User: A lone histidine stands among the mostly nonpolar residues of this site on a Comamonadaceae phage tail assembly chaperone protein (E, or 41 or 14).

The target is: MTTEKTTATAAQTDQAATGRPTVPVPLQTPIVRNGQTINTLHLMRPRTGDLRGVLLLELAHMKVDAVAMVLPRIACPTIIKAEVEALDPADLMACAVEVAAFLAPKALLESLNA

My starting minibinder, 92 residues long, is: SVEELLKRLEEMIAELERRAKEEGLTPEIKRKLKRHRILVRELKKIQDAVEKGEASVADLQNLLAILIYGLKEGEISAEFAREVLDDFEASN

Computed backbone of the complex, before any changes:
Amino acid sequence: MTTEKTTATAAQTDQAATGRPTVPVPLQTPIVRNGQTINTLHLMRPRTGDLRGVLLLELAHMKVDAVAMVLPRIACPTIIKAEVEALDPADLMACAVEVAAFLAPKALLESLNA
Amino acid sequence: SVEELLKRLEEMIAELERRAKEEGLTPEIKRKLKRHRILVRELKKIQDAVEKGEASVADLQNLLAILIYGLKEGEISAEFAREVLDDFEASN
């Protein structure tokens, strides 16, 4: 697999075609359902509606319950809360980190990568 | 805590400076030094605000950026990041 500066893969290119960029989270323990195997969750940047009913401070603390409320709203392919709660702990943590990253000031993050 | 995070970052800068003297200032070492010096500068501002009882939402947001960077670089654990955030919230 060719490594790109954008870290974009074929999956991210597919998500960009749907009009929203995503961040991939490879799963150590794939989700298996209906004869399908999900090896990577692609997380869209939340919009205001995706955060309804969720305290941003709890997301910043990577609280499991808060992450479990948001992931079903932003993950591609679509997953349900029960599947989030069944994730391997390492996979759940990887998702939580990416969700928290959406809340960080973009300008400071970009200055650190420049 | 913010103090513990700052200590770790300063130790990393010292190690990078030692490597630069021994191995030469490679592009990787130069990049990491620049980044970690930015992190220390921003974290000291946050620490000062906390000590004065003046920490703001912007300070929390900047702290989060610092922690996310450390997590993605593999420099801190998620547990440590949460402890730092918990301590920050408890102080304010």

How should I read your verdicts on its mutants?

Expert: Every structure and outcome is a computed prediction, not a measurement. Each mutant of the binder is compared with the parent, the best design so far.

User: Binder Ala78, in helix 4, touches target Met93. Does changing alanine 78 to leucine make a stronger or weaker binder?

Expert: A much stronger one, as predicted, and it becomes the parent. Leucine reaches target Met62 as well as Met93, probably filling nonpolar space that alanine leaves empty.

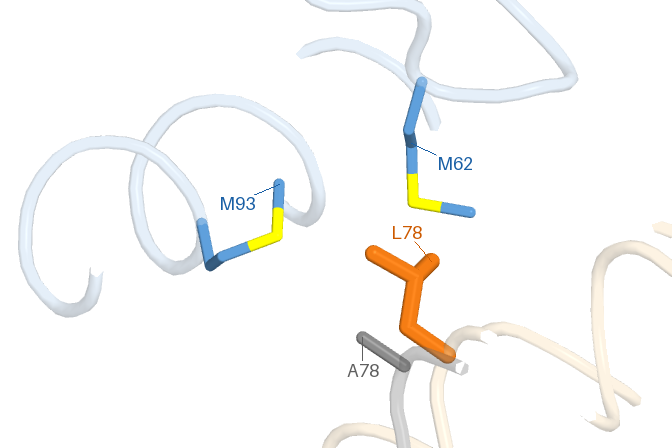
Alanine 78 to leucine beside target Met62 and Met93, with the old side chain gray, the new one orange and target residues blue. Only one of the repeated predictions is pictured each time, with dashes for its possible hydrogen bonds; the text follows the consensus of the predictions, so the two can differ.

User: Ile68, in binder helix 3, rests on target Val97, Ala100 and Ala101. Glu89, in helix 4, touches target Leu57 and hydrogen-bonds to His61. Is isoleucine 68 to asparagine, with glutamate 89 to aspartate, predicted better?

Expert: No, far worse, with no reliable bound arrangement. A polar amide on a nonpolar patch is a plausible cause, though the shorter acid may contribute.

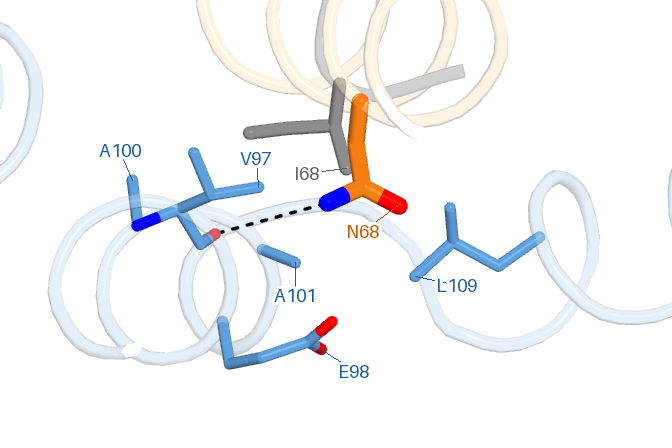
Isoleucine 68 to asparagine near target Val97, Ala100 and Ala101.

User: My colleague thinks glutamate 89 to valine, at that same Leu57 and His61 contact, weakens binding. Is that true?

Expert: No, predicted binding is comparable, and the parent stays. Valine keeps target Leu57 but cannot hydrogen-bond to His61, suggesting that this bond is dispensable.

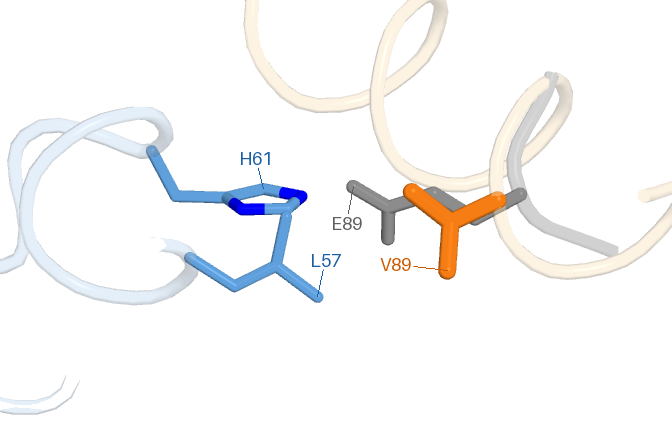
Glutamate 89 to valine beside target Leu57 and His61.

User: Leu39, in binder helix 2, touches target Leu112. Does leucine 39 to phenylalanine, with glutamate 89 to tyrosine, improve or worsen binding?

Expert: It greatly worsens predicted binding, and no convincing complex emerges. Either ring might be too bulky, but there are no contacts to settle it.

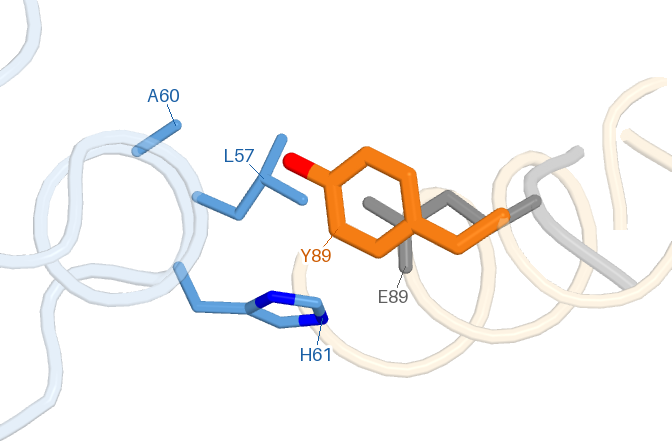
Glutamate 89 to tyrosine near target Leu57, Ala60 and His61.

User: Binder Asn62, in helix 3, touches target Leu108, while Asp86, in helix 4, hydrogen-bonds to target His61. Is asparagine 62 to methionine, with aspartate 86 to serine, stronger or weaker?

Expert: Weaker, in the prediction. Methionine keeps Leu108, but serine only grazes His61, and contacts with target Ala104, Leu109 and Asn113 drop away elsewhere. Losing the acid's hydrogen bond may be part of the cost.

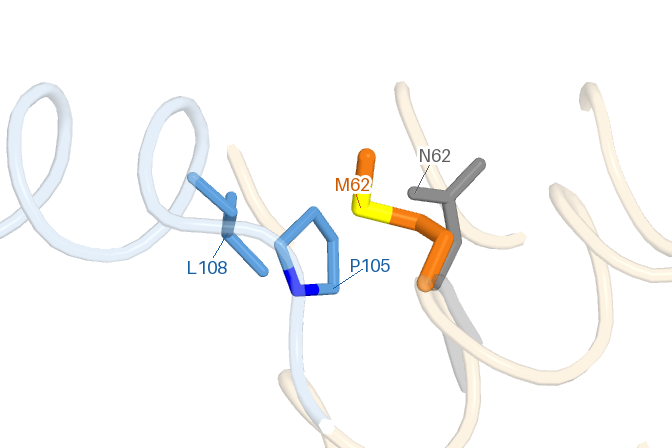
Asparagine 62 to methionine near target Pro105 and Leu108.

User: In binder helix 4, Arg82 hydrogen-bonds to the backbone of target His61 and Met62, while Asp87 has no lasting contact. Is arginine 82 to glycine, with aspartate 87 to tyrosine, predicted better?

Expert: No, worse. Glycine hardly reaches His61, tyrosine finds no partner, and binder Asp86 loses its hydrogen bond. Removing arginine is the likelier cause, especially since glycine also tends to destabilize helices.

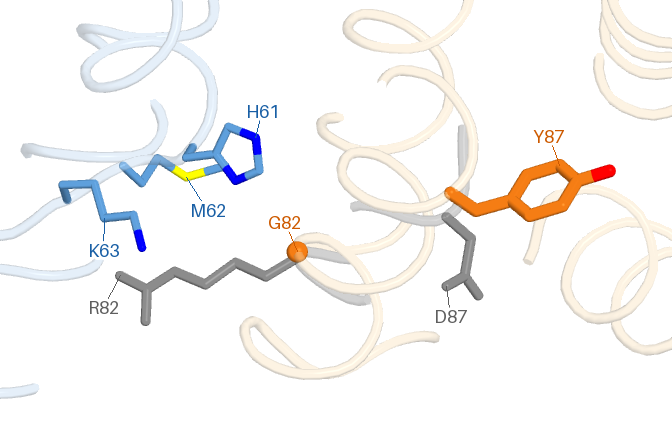
Arginine 82 to glycine and aspartate 87 to tyrosine, with target His61, Met62 and Lys63.

User: Binder Lys34, in helix 2, has no steady partner, and Ile68 covers target Val97, Ala100 and Ala101. My colleague expects lysine 34 to arginine, with isoleucine 68 to valine, to bind more poorly. Does it?

Expert: No, it is predicted to bind more strongly, and both changes enter the parent. Arginine hydrogen-bonds to the backbone of target Ser111. Valine keeps both alanines, while binder Leu64 gains target Ala100 and binder Leu71 picks up Val97. The new bond, the repacking or both could help.

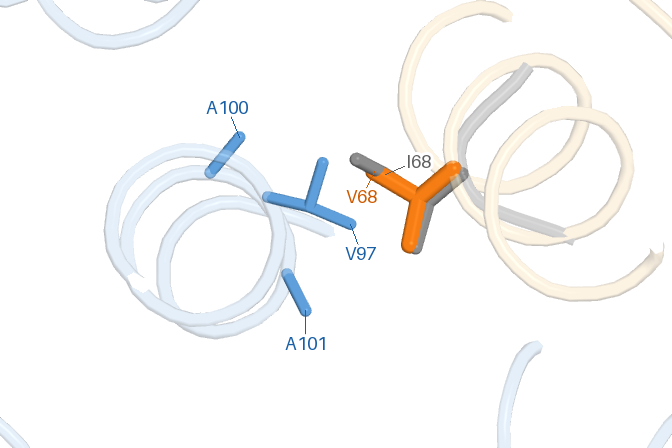
Isoleucine 68 to valine near target Val97, Ala100 and Ala101.

User: Gln61, in binder helix 3, lies against target Pro105, and Glu89 still meets target Leu57 and His61. Is glutamine 61 to phenylalanine, with glutamate 89 to aspartate, stronger or weaker?

Expert: Much weaker, as modelled. The ring adds target Leu56 and Leu103, while aspartate keeps His61 but loses Leu57. Binder Asn62 and Leu64 lose target Leu108 and Ala104, respectively, so the ring may gain its contacts by displacing its neighbours.

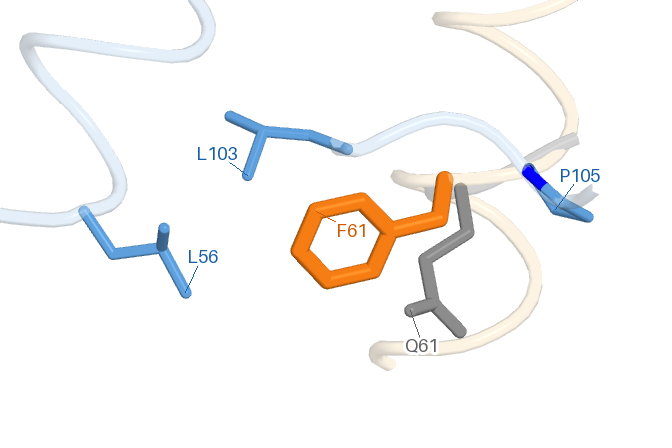
Glutamine 61 to phenylalanine beside target Leu56, Leu103 and Pro105.

User: Leu71, in binder helix 3, bridges target Met62 and Val97. Is leucine 71 to valine predicted better when paired with asparagine 62 to methionine at the target Leu108 contact?

Expert: No, far worse, and the binder cannot be placed with confidence. Valine may be too short for that bridge, although the methionine also appears in an earlier weaker mutant.

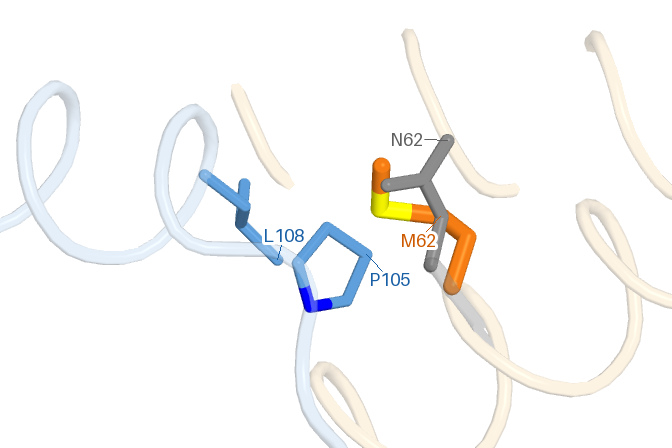
Asparagine 62 to methionine near target Pro105 and Leu108.

User: Binder Leu85 leans on target His61, beside the backbone bonds from Arg82. Does arginine 82 to threonine, with leucine 85 to threonine, weaken binding as my colleague suspects?

Expert: Yes, predicted binding falls sharply. Binder Thr85 still touches His61, but Thr82 makes no steady contact and Leu71 loses target Met62. Threonine probably lacks arginine's reach, and its branching suits helices poorly.

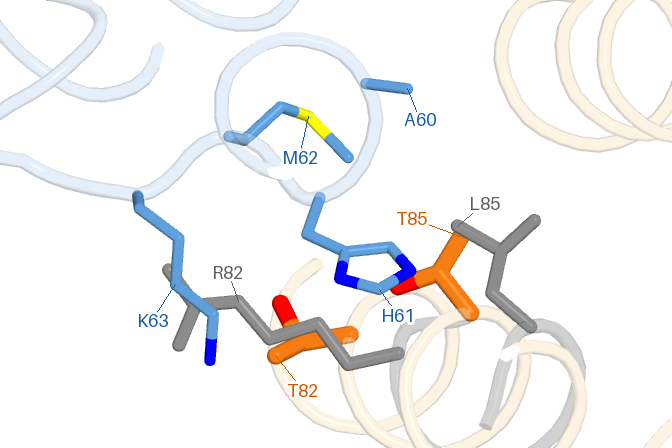
Arginine 82 to threonine and leucine 85 to threonine near target His61 and Met62.

User: Arg35, in binder helix 2, hydrogen-bonds to the backbone of target Leu112, Asn113 and Ala114, and Val68 sits on target Ala100 and Ala101. Does arginine 35 to methionine, with valine 68 to leucine, improve or worsen binding?

Expert: It worsens predicted binding. Leucine adds target Met62 and Val97, but methionine merely touches Leu112, and binder Arg34 loses its bond to target Ser111. The lost hydrogen bonds may outweigh the extra packing.

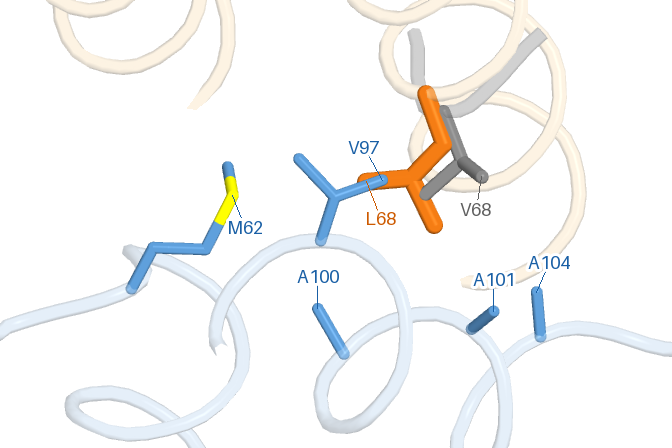
Valine 68 to leucine among target Met62, Val97, Ala100 and Ala101.

User: Binder Leu39 touches target Leu112, and Leu60, in helix 3, just brushes target Leu57. Is leucine 39 to glutamate, with leucine 60 to phenylalanine, stronger or weaker?

Expert: Stronger, by prediction, and this becomes the parent. Phenylalanine lies against target Leu57 and Ala60, glutamate keeps Leu112, and binder Tyr69 gains a hydrogen bond to target Asn113. The ring plausibly covers nonpolar surface beyond leucine's reach, though neither change is tested alone.

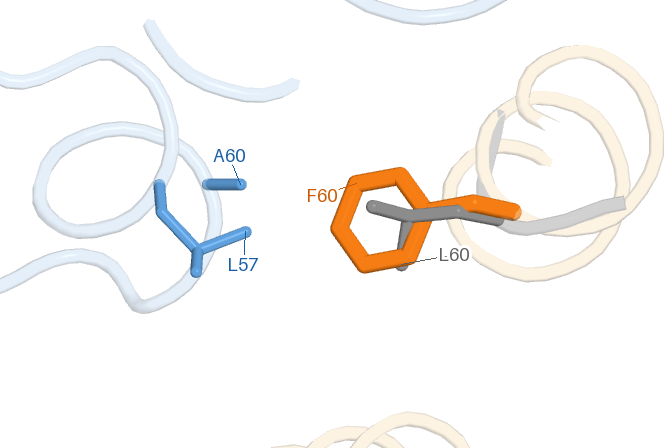
Leucine 60 to phenylalanine beside target Leu57 and Ala60.

User: In binder helix 3, Leu64 contacts target Ala60, Leu103 and Ala104, while Lys72 touches target Val97 and forms a salt bridge with Glu98. Is leucine 64 to isoleucine, with lysine 72 to phenylalanine, predicted better?

Expert: No, worse. Isoleucine retains only Ala104, and phenylalanine touches both of lysine's partners without pairing charges. Poorer shape and lost charge could each matter.

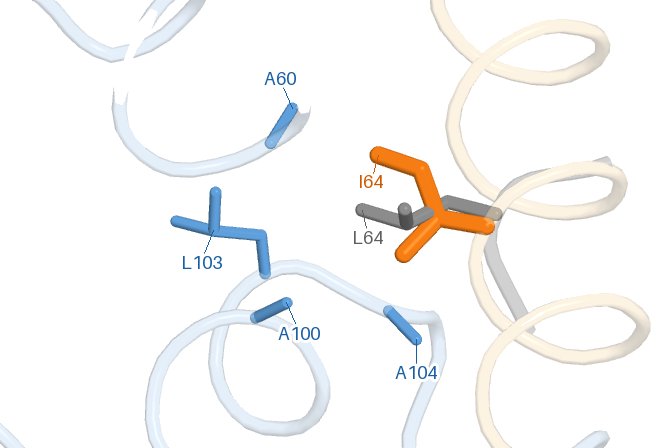
Leucine 64 to isoleucine near target Ala60, Leu103 and Ala104.

User: Binder Asn62 and Ala65 both touch target Leu108, and the alanine also meets Leu109. My colleague thinks asparagine 62 to tryptophan, with alanine 65 to leucine, binds more poorly. Do you agree?

Expert: Yes, it is predicted far weaker. Tryptophan adds target Leu112 and leucine adds Ala101 and Ala104, but binder Glu39 loses Leu112 and binder Leu64 loses Ala104. The bulk probably crowds an already close fit.

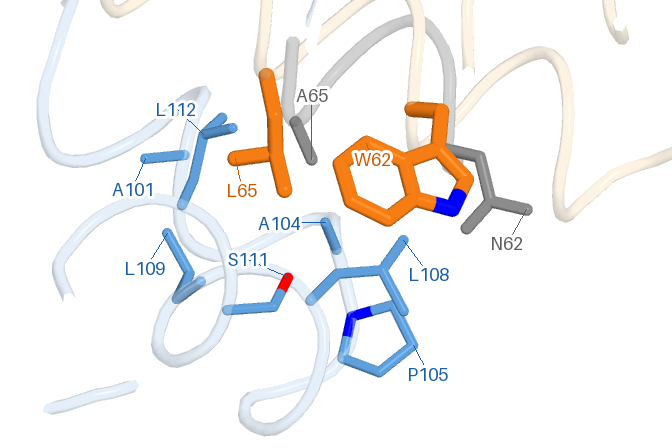
Alanine 65 to leucine and asparagine 62 to tryptophan near target Ala104, Leu108, Leu109 and Leu112.

User: Binder Leu64 still meets target Ala60, Leu103 and Ala104, and Arg82 still bonds to the target backbone. Does leucine 64 to phenylalanine, with arginine 82 to leucine, help or hurt?

Expert: It hurts predicted binding. The ring adds target Ala100, but binder Phe60 loses Ala60. Leucine touches target His61 without hydrogen-bonding, and binder Asp86 loses its bond too. That again suggests arginine matters here.

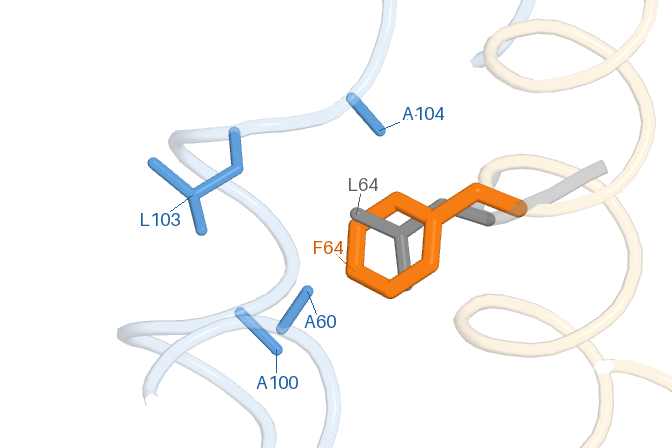
Leucine 64 to phenylalanine among target Ala60, Ala100, Leu103 and Ala104.

User: Binder Arg34 bonds to target Ser111 and touches Ala114, while Ile66, in helix 3, skims target Leu112. Is arginine 34 to tyrosine, with isoleucine 66 to tyrosine, stronger or weaker?

Expert: Weaker, as computed. Binder Tyr66 settles on target Leu108 and Leu112, but binder Tyr34 has no lasting contact and Ile38 loses Leu112. The new packing apparently does not repay those losses.

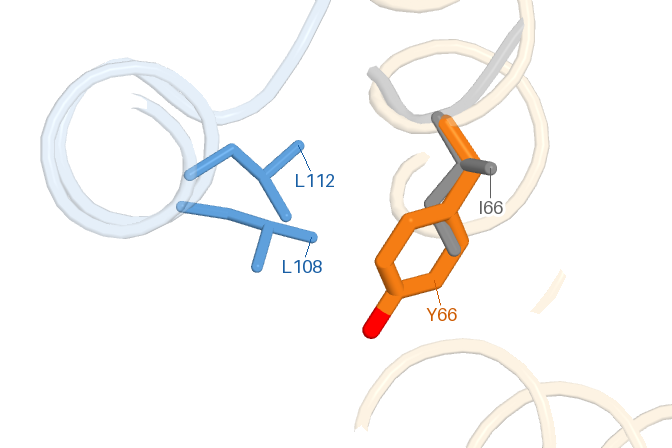
Isoleucine 66 to tyrosine beside target Leu108 and Leu112.

User: Binder Leu78 lies against target Met62 and Met93. Is leucine 78 to isoleucine predicted better?

Expert: No, comparable, so leucine stays. Isoleucine reaches both methionines, suggesting that nonpolar bulk matters more here than branching.

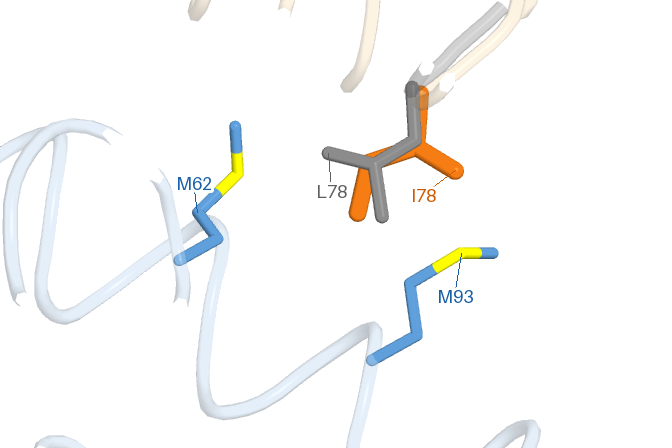
Leucine 78 to isoleucine beside target Met62 and Met93.

User: Which design is best overall?

Expert: The last parent is: SVEELLKRLEEMIAELERRAKEEGLTPEIKRKLRRHRIEVRELKKIQDAVEKGEASVADFQNLLAILVYGLKEGEISLEFAREVLDDFEASN

It carries lysine 34 to arginine, leucine 39 to glutamate, leucine 60 to phenylalanine, isoleucine 68 to valine and alanine 78 to leucine. It is predicted to bind far better than the start, with a confidently modelled interface.

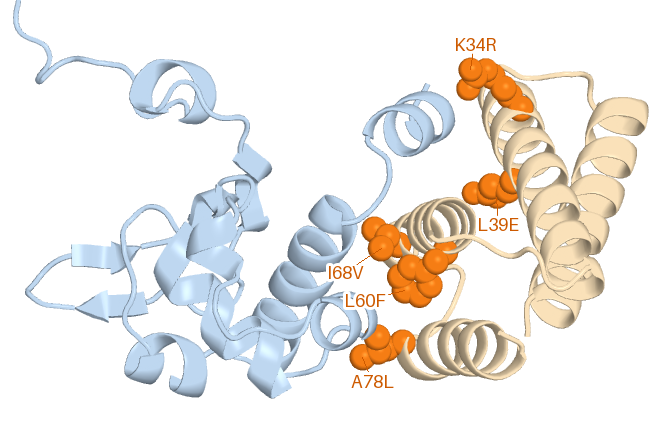
The final complex, with the target pale blue, the binder pale orange and side chains that differ from the start as orange spheres.

User: What does this target want from a binder?

Expert: The predictions favor a closely fitted nonpolar centre. The clearest evidence is for leucine or isoleucine at binder position 78, against the two target methionines. Paired changes, which are less conclusive, support phenylalanine at 60, leucines at 64 and 71, alanine at 65 and valine at 68.

Around that centre, they favor polar anchors on the binder: Arg34 and Arg35 by the target's C-terminal end, Lys72 opposite target Glu98, and Arg82 and Asp86 at target His61. Binder position 89 accepts glutamate or valine, both of which reach target Leu57.

They disfavor mutants that remove those anchors, put a polar group at 68, or add bulk at 61, 62 or 65, even when the new side chain touches more of the target.